Target, a STAS domain-containing protein from Bacillota: MEFRRGILFIRLKGDLNKNTIKGVIDEDFKYVVLNLDNMYSIDSYSIKYINKIRKNIEYEDGKLIICDKYNTTSRLLKDIPKISNEYDAFKLFERMI

Starting binder, a nanobody (VHH) of 124 residues: DVQLVESGGGLVHPGGSLRLSCAASGRTISTLPMGWFRQAPGKDREFVAAIRWSGRRTYYADSVQGRFTISRDNDKNSVYLQMNSLKPEDTAVYYCAAGASLKERYRPSAAEYWGRGTQVTVSS

A model of the two together, with the target as the first chain:
């Protein structure tokens, strides 16, 4: 977890499931980048959890986006905006601050 | 960096009220969770209150629930703590904190930025 200029970067690795995803994503920050470049797998619980958090943030005009360099989540998290790397995510959100 | 400056502390009788202010400079705090912590002499710094970036969710330590209210004004880049029904046990230095994860709001190490504090003394 890294905070840069009002943007929260959360970097997840390995297998995402109930035991590894719970409490990892902070919905109290307005702009969140979820980096999944090093994710191996994601289960249905984690998919629902990420979507719930995104909706909670977006309800109050925040934004959660996904970094997925290898596009491994395009089918499973298809409704969440994606961007190729953290630098581009940073540039996007910096304009909104 | 964010610089945080607390004000509004002072001496007050039991049952009285004070309003603390925390003015931020350097960068906007409008995207950050914000919090108040306090430290009494000889004690560890403890959580008092926290507020989501949007202001729509607030959290309080059990010892202050119902007596203290945290609020924010993002246009003024400021956070406030209204303290009512003050007790001698509320005597402490109060610190403003920025960027604290609200999931870890009970841990002083969770916050990214801290103010220098303002003294609150509740005494007869």
């Amino acid at each position: 977890m890294e905070f840069r200029r009002g943007i929260l970067f959360i970097r997840l690795k390995g297998d995402l499931n109930k035991n590894t995803i719970k409490g990892v994503i902070d919905e109290d920050f307005k702009y969140v980048v979820l980096n999944l470049d090093n994710m191996y797998s994601i289960d249905s619980y984690s998919i629902k959890y990420i979507n719930k958090i995104r909706k909670n943030i977006e309800y109050e005009d925040g934004k959660l986006i996904i970094c997925d360099k290898y596009n491994t989540t395009s089918r499973l998290l298809k409704d969440i905006p994606k961007i190729s790397n953290e630098y581009d995510a940073f540039k996007l959100f910096e304009r909104m601050i | 960096d964010v610089q945080l400056v607390e004000s509004g502390g002072g001496l007050v009788h039991p049952g009285g009220s004070l309003r603390l202010s925390c003015a931020a400079s350097g960068r906007t705090i409008s995207t950050l969770p914000m919090g108040w912590f306090r430290q009494a002499p000889g004690k560890d710094r403890e959580f008092v209150a926290a507020i989501r970036w949007s202001g729509r969710r607030t959290y309080y330590a059990d010892s202050v629930q119902g007596r203290f209210t945290i609020s924010r004004d993002n246009d003024k880049n400021s956070v406030y703590l209204q303290m009512n029904s003050l007790k001698p046990e509320d005597t402490a230095v109060y610190y403003c904190a920025a960027g604290a994860s609200l999931k870890e709001r009970y841990r002083p190490s969770a916050a990214e930025y801290w103010g220098r504090g303002t003294q609150v003394t509740v005494s007869s």

The site consists mostly of target loops. It offers an acidic group (Asp26, Glu27, Asp28 and the helical Glu60) and the aromatic rings of Phe3, Phe29 and Tyr31, with Arg5, Gly6 and Lys30 nearby. All three of the nanobody's CDR loops make contact. Residues are numbered sequentially along each chain, and edits always refer to the binder. Every structure and binding effect described here comes from computation rather than experiment.

## Candidate 1: T31S + Y113F

T31S + Y113F is predicted to be neutral, and the starting design remains the current lead. In CDR1, Ser31 keeps threonine's contacts with target Lys30 and Tyr31 but loses the hydrogen bond to the Gly6 backbone. In CDR3, Phe113 rests on target Phe3 as tyrosine did, suggesting that the hydroxyl is dispensable.

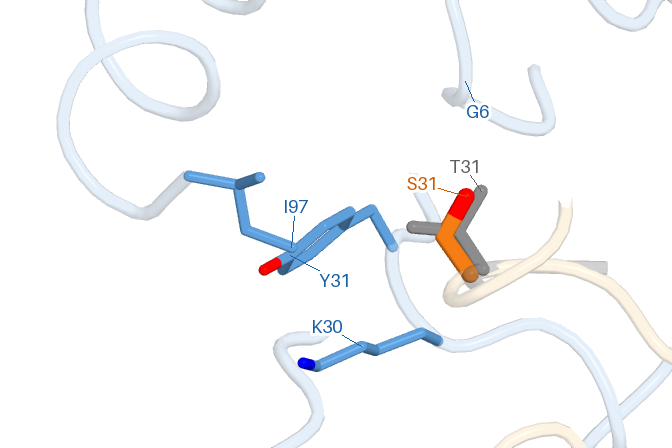
T31S, with the old side chain in gray, the new in orange, and target Gly6, Lys30, Tyr31 and Ile97 in blue. Here and below, any dashes link polar atoms that lie close in one sampled model; some don't hold up in repeat predictions, and the text doesn't count them.

## Candidate 2: T28F + W53D

T28F + W53D scores below the current lead and yields no reliable pose. Binder Thr28 only grazed target Ile97, whereas Trp53 in CDR2 lay across target Asp28, Phe29, Lys30, Glu60 and Gly62. Replacing that broad ring with a negative charge among acids is the likelier problem, although the edits are not separated.

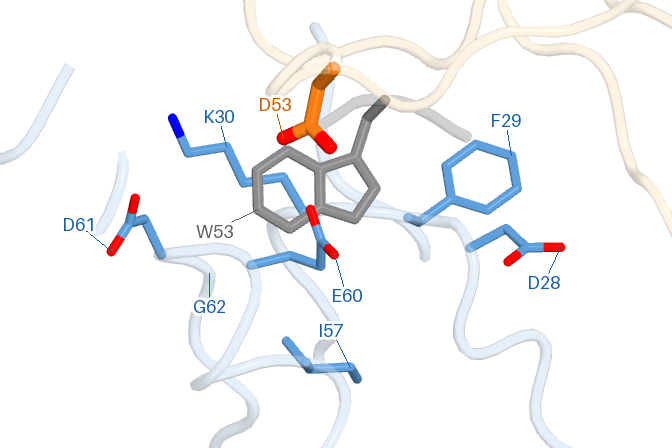
W53D near target Asp28, Phe29, Lys30 and Glu60.

## Candidate 3: L102N

L102N is predicted to be strongly beneficial and becomes the current lead. Leu102 in CDR3 pressed against target Asp28. Asn102 hardly reaches it, and binder Tyr59 now packs against that aspartate and hydrogen-bonds to it. Withdrawing a hydrophobic group from a carboxylate plausibly makes room for polar partners. The Tyr59 bond also appeared in candidate 1, however, so it cannot alone explain the gain.

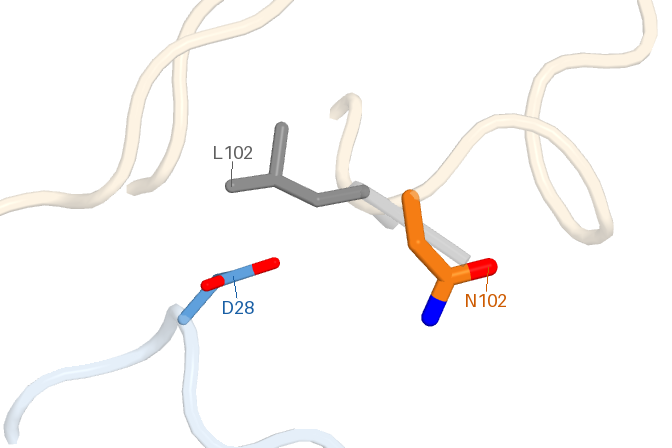
L102N beside target Asp28.

## Candidate 4: P33K

P33K ranks far worse than the current lead. Pro33 in CDR1 sat against target Asp28 and Phe29, and with lysine the complex cannot be modelled with confidence. A positive charge might seem suited to an aspartate, but the long, flexible chain probably cannot replace the fit of proline's compact ring.

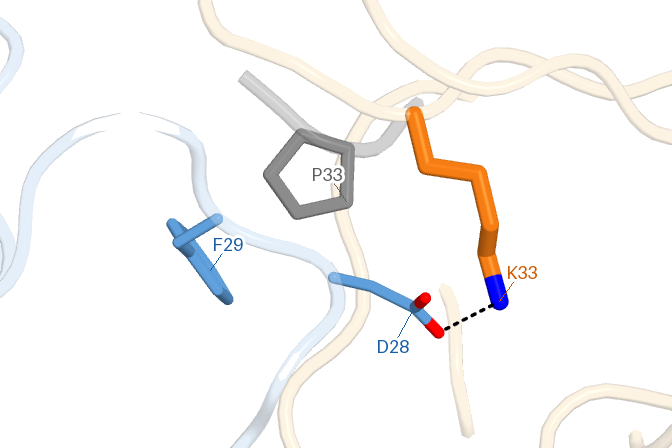
P33K with target Asp28 and Phe29.

## Candidate 5: T31W + G99V

T31W + G99V is predicted to be strongly deleterious, with no dependable pose. Binder Thr31 fitted against target Gly6, Lys30 and Tyr31, while Gly99 in CDR3 lay just within reach of target Phe3 and Phe29. Both edits add bulk, and either could crowd the interface.

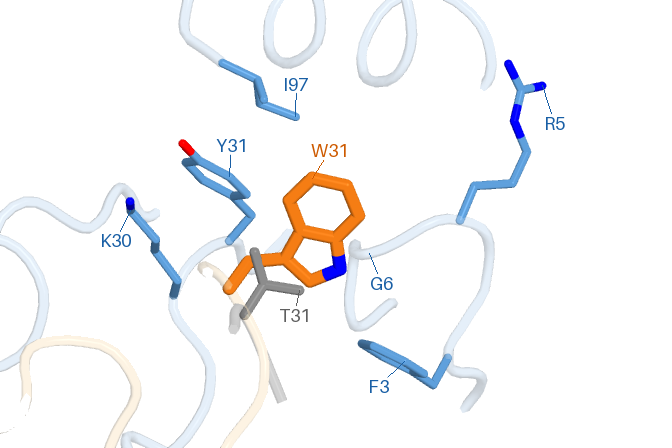
T31W among target Phe3, Arg5, Gly6, Lys30 and Tyr31.

## Candidate 6: P33A

P33A scores far below the current lead. Ala33 still touches target Asp28 and forms a backbone hydrogen bond with it, which proline, lacking an amide hydrogen, cannot donate. Yet the contact with target Phe29 disappears and the pose shifts. Since even a small replacement fails, excess bulk is not the whole explanation at this position.

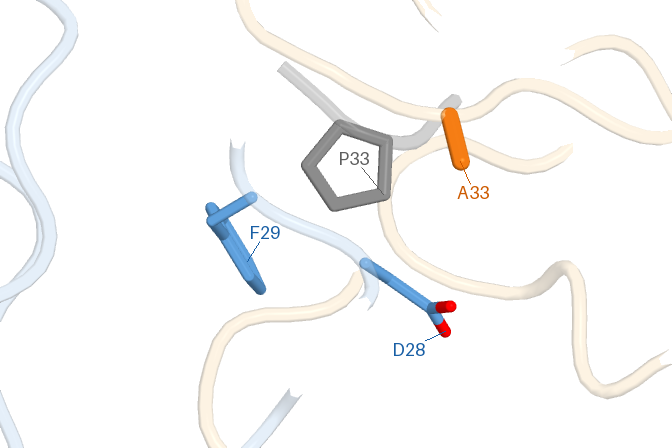
P33A next to target Asp28 and Phe29.

## Candidate 7: P33F + Y59W

P33F + Y59W ranks far worse, and no trustworthy pose emerges. The pair removes both the proline ring lying on target Asp28 and Phe29 and the CDR2 tyrosine hydroxyl bonded to Asp28. Losing proline could suffice, given the earlier results, so the effect of Trp59 remains unknown.

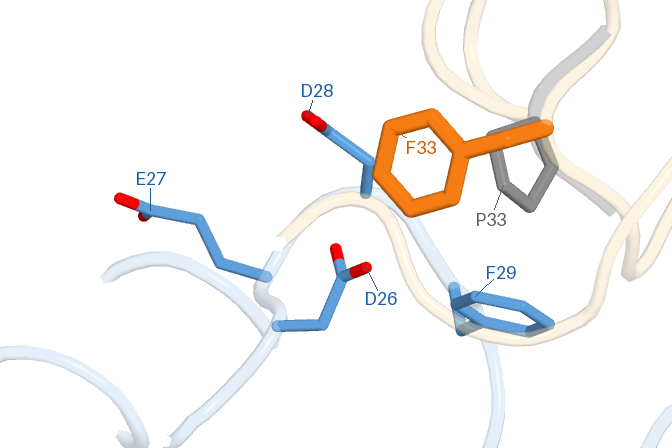
P33F laid onto the earlier design's pose, with target Asp26, Glu27, Asp28 and Phe29.

## Candidate 8: L32Y

L32Y is predicted to be neutral and is not retained. Leu32 in CDR1 packed against target Phe3, Gly6 and Phe29. Tyr32 instead lies against target Arg5 and Gly6, hydrogen-bonding to the glycine backbone. The new polar contact appears to offset the lost hydrophobic packing without improving on it.

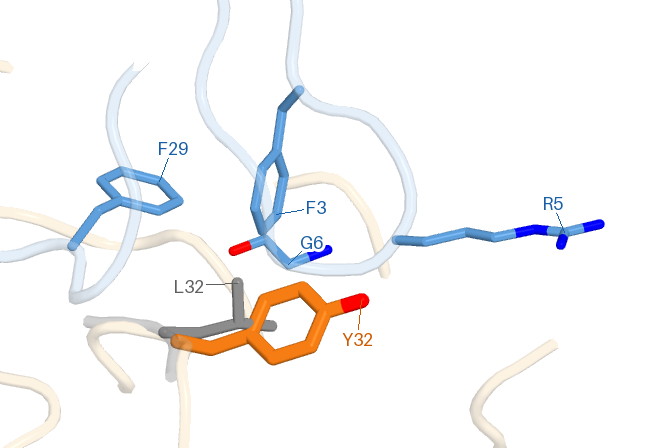
L32Y with target Phe3, Arg5, Gly6 and Phe29.

## Candidate 9: Y59E

Y59E scores below the current lead. Binder Tyr59 supplied both packing and a hydrogen bond to target Asp28, whereas Glu59 makes no lasting contact with the target. A charged carboxylate cannot donate that bond and would be expected to repel the aspartate.

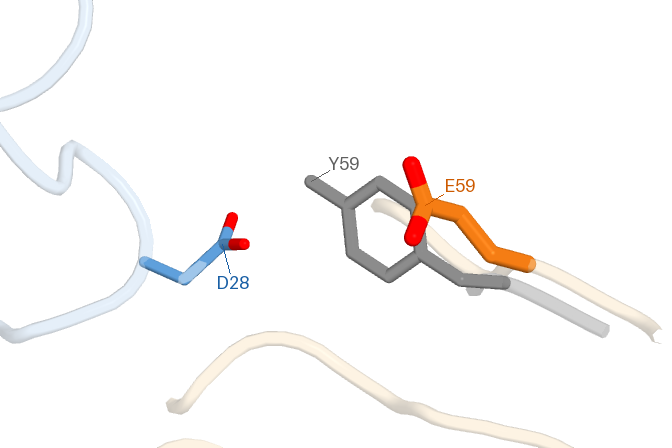
Y59E near target Asp28.

## Candidate 10: P33T

P33T is predicted to be strongly deleterious. Thr33 hydrogen-bonds to the backbone of target Asp28 through both its main chain and its side chain, but gives up proline's packing on Phe29. The pose moves, and binder Thr31 and Leu32 lose contacts with target Gly6. The added bonds apparently cannot compensate for disturbing CDR1.

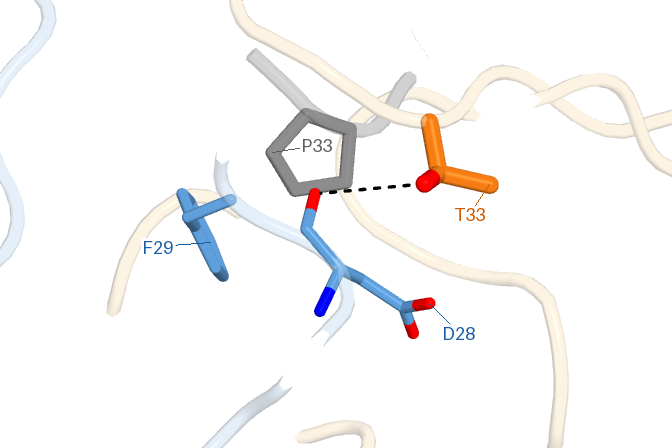
P33T beside target Asp28 and Phe29.

## Candidate 11: T28V

T28V scores about level with the current lead and is set aside. Thr28 in CDR1 only brushed target Ile97, and the similarly sized valine has no persistent contact. At this edge of the interface, exchanging a hydroxyl for a methyl group seems to matter little.

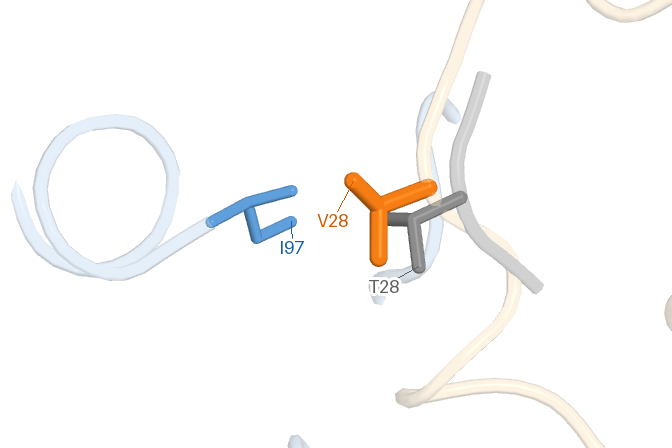
T28V near target Ile97.

## Candidate 12: G99I

G99I ranks far worse and leaves the pose unresolved. Binder Gly99 lay at the fringe of target Phe3 and Phe29, so a hydrophobic side chain might look like a way to reach them. The result suggests that there is too little room, or that CDR3 needs glycine's backbone freedom. It also shows that a branched residue here could account for candidate 5.

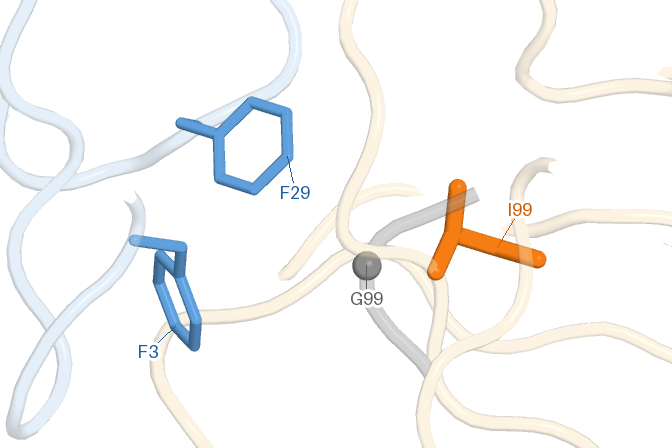
G99I with target Phe3 and Phe29.

## Candidate 13: T31V + R52G

T31V + R52G is predicted to be deleterious. Val31 preserves the backbone bond to target Lys30 and packs on Gly6, Lys30, Tyr31 and Ile97, but loses threonine's hydrogen bond to Gly6. In CDR2, Gly52 forfeits arginine's salt bridges to target Glu27, Asp28 and Glu60. That charge loss is the more probable cause, though neither edit is tested alone.

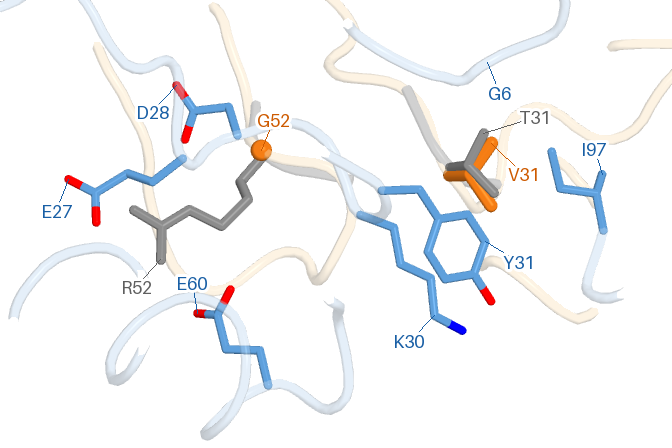
T31V + R52G with target Gly6, Glu27, Asp28, Lys30, Tyr31 and Glu60.

## Candidate 14: G99S

G99S scores below the current lead. Glycine lightly touched target Phe3 and Phe29, while Ser99 grazes only Phe29. Binder Thr31 and Leu32 also lose contacts with target Gly6, and binder Glu112 leaves Phe3. The penalty is milder than with isoleucine, consistent with a tight space where larger side chains cost more.

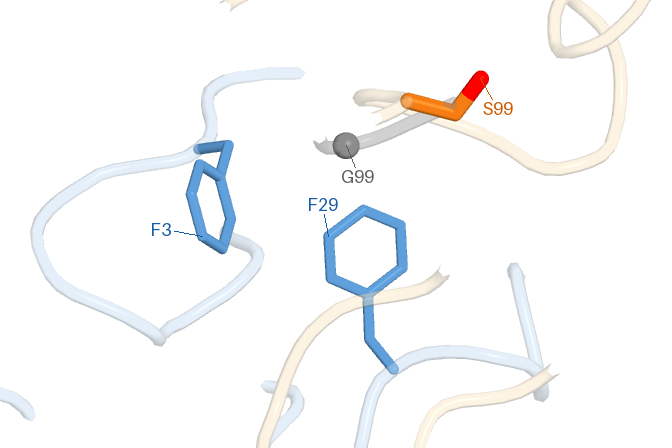
G99S beside target Phe3 and Phe29.

## Candidate 15: P33S

P33S ranks far worse than the current lead. Ser33 hydrogen-bonds to both the backbone and the side chain of target Asp28, yet the Phe29 contact is again lost and the pose shifts. Binder Trp53 also loses its backbone bond to Asp28. Across all the replacements, the likely lesson is that proline provides packing and loop rigidity that hydrogen bonds cannot replace.

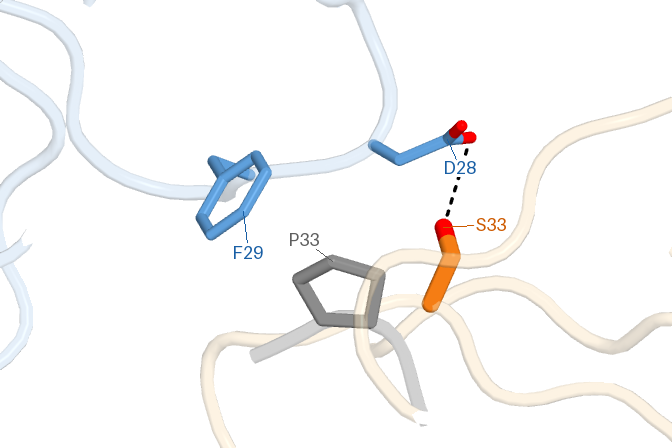
P33S with target Asp28 and Phe29.

## Candidate 16: L32F + E112F

L32F + E112F is predicted to be beneficial, and both edits pass into the current lead. Phe32 retains leucine's contacts with target Phe3, Gly6 and Phe29. In CDR3, Glu112 touched only target Phe3, whereas Phe112 packs against Met1, Phe3, Leu8 and Phe29. The pose adjusts, and binder Arg107 gains packing on target Met1 and a salt bridge to Asp26. Covering this hydrophobic patch with rings while removing a charge is a plausible explanation, but the credit belongs to the pair.

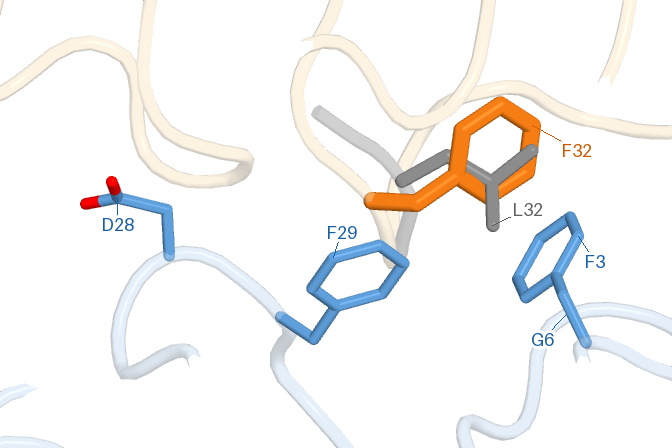
L32F with target Phe3, Gly6, Asp28 and Phe29.

## Candidate 17: F32Y + Y113W

F32Y + Y113W scores far below the current lead. Tyr32 stays on target Phe3 and Phe29 but leaves Gly6, and Trp113 packs on Phe3 as tyrosine did. Binder Arg27, meanwhile, loses its contacts with target Arg5. The larger side chains may unsettle this edge of the interface, although the contacts do not fully explain so large a drop.

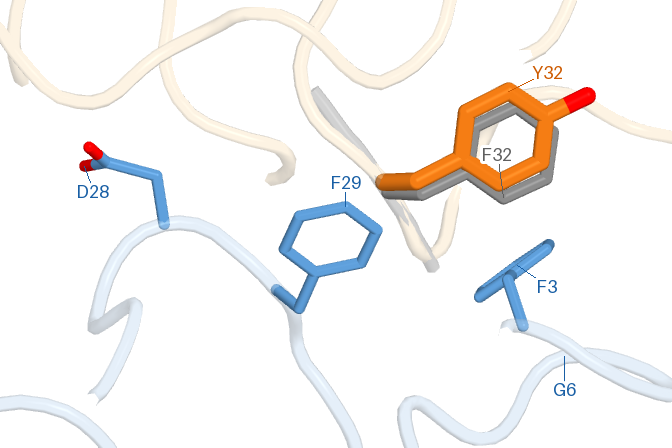
F32Y, from the paired edit, with target Phe3, Gly6, Asp28 and Phe29.

## Candidate 18: F32Y

F32Y alone is predicted to be deleterious, though less so than the pair, which suggests that Y113W added to the penalty. Tyr32 again keeps target Phe3 and Phe29 while losing Gly6, and binder Arg27 loses its hydrogen bond to the Arg5 backbone. In candidate 8, tyrosine matched leucine and bonded to Gly6. Here its hydroxyl finds no target partner, so its value seems to depend on the surrounding residues and pose.

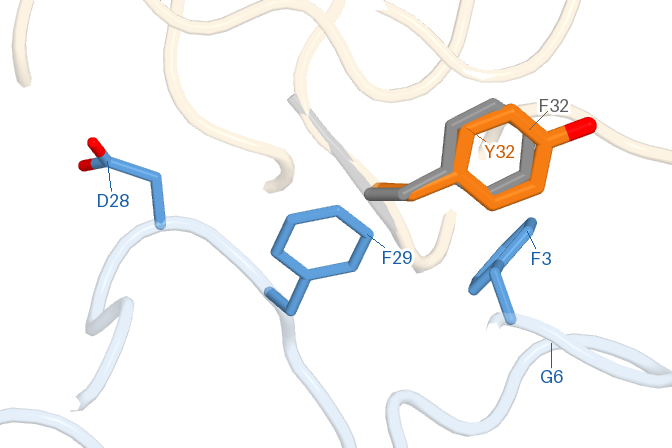
F32Y alone, with target Phe3, Gly6, Asp28 and Phe29.

## Candidate 19: R27G

R27G ranks worse than the current lead. Arg27 in CDR1 packed against target Arg5 and hydrogen-bonded to its backbone, despite their like charges. Gly27 has no stable contact, and the losses extend to CDR3, where Arg107 and Phe112 leave target Met1 and the salt bridge to Asp26 breaks. The arginine's contacts appear to outweigh any repulsion.

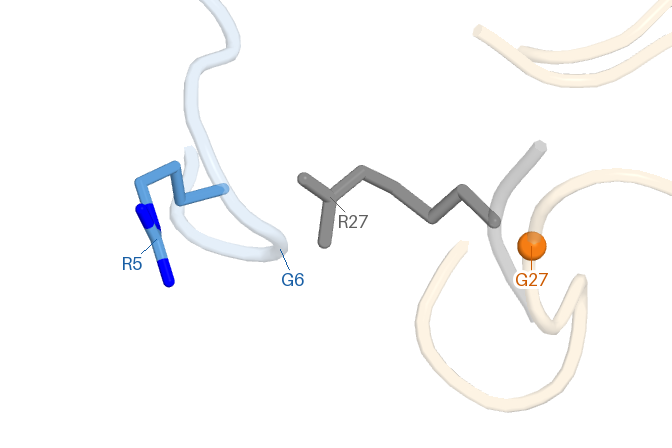
R27G near target Arg5 and Gly6.

## What the target wants

The best design is candidate 16, which carries L32F + L102N + E112F. It ranks far better than the starting nanobody, and its predicted interface is moderately confident.

Final sequence: DVQLVESGGGLVHPGGSLRLSCAASGRTISTFPMGWFRQAPGKDREFVAAIRWSGRRTYYADSVQGRFTISRDNDKNSVYLQMNSLKPEDTAVYYCAAGASNKERYRPSAAFYWGRGTQVTVSS

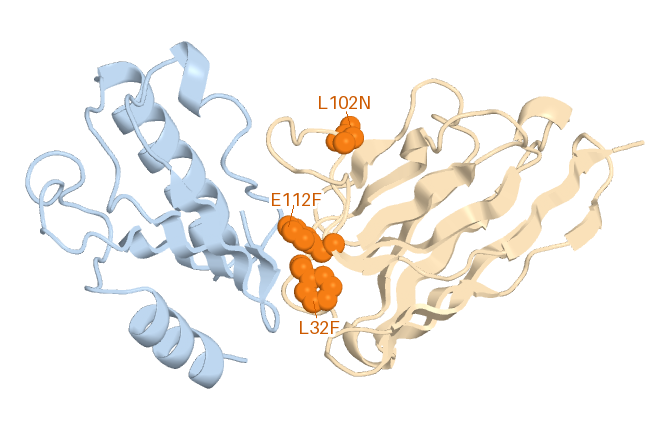
The final complex, with the target in pale blue, the binder in pale orange, and side chains that differ from the start as orange spheres.

Around the target's acidic residues, the predictions favor positive charge and hydrogen-bond donors. Binder Arg52 pairs with Glu27, Asp28 and Glu60, Arg107 with Asp26, Tyr59 with Asp28, and Ser54 with Glu60. Binder Trp53 spreads a broad ring over the same region. Position 102 does much better with polar asparagine than with leucine.

On the hydrophobic patch of target Met1, Phe3, Leu8 and Phe29, the predictions favor phenylalanines at binder positions 32 and 112 together, with tyrosine or phenylalanine at 113. They also favor keeping the binder's rigid Pro33, its minimal Gly99, a small residue such as threonine at 31, and Arg27 against target Arg5.

The changes to avoid are replacing Pro33, adding a side chain at 99, placing acids near target Asp28, and putting a hydroxyl on Phe32 alongside Phe112. In these models, an extra hydrogen bond does not make up for disturbing the fit of the loops.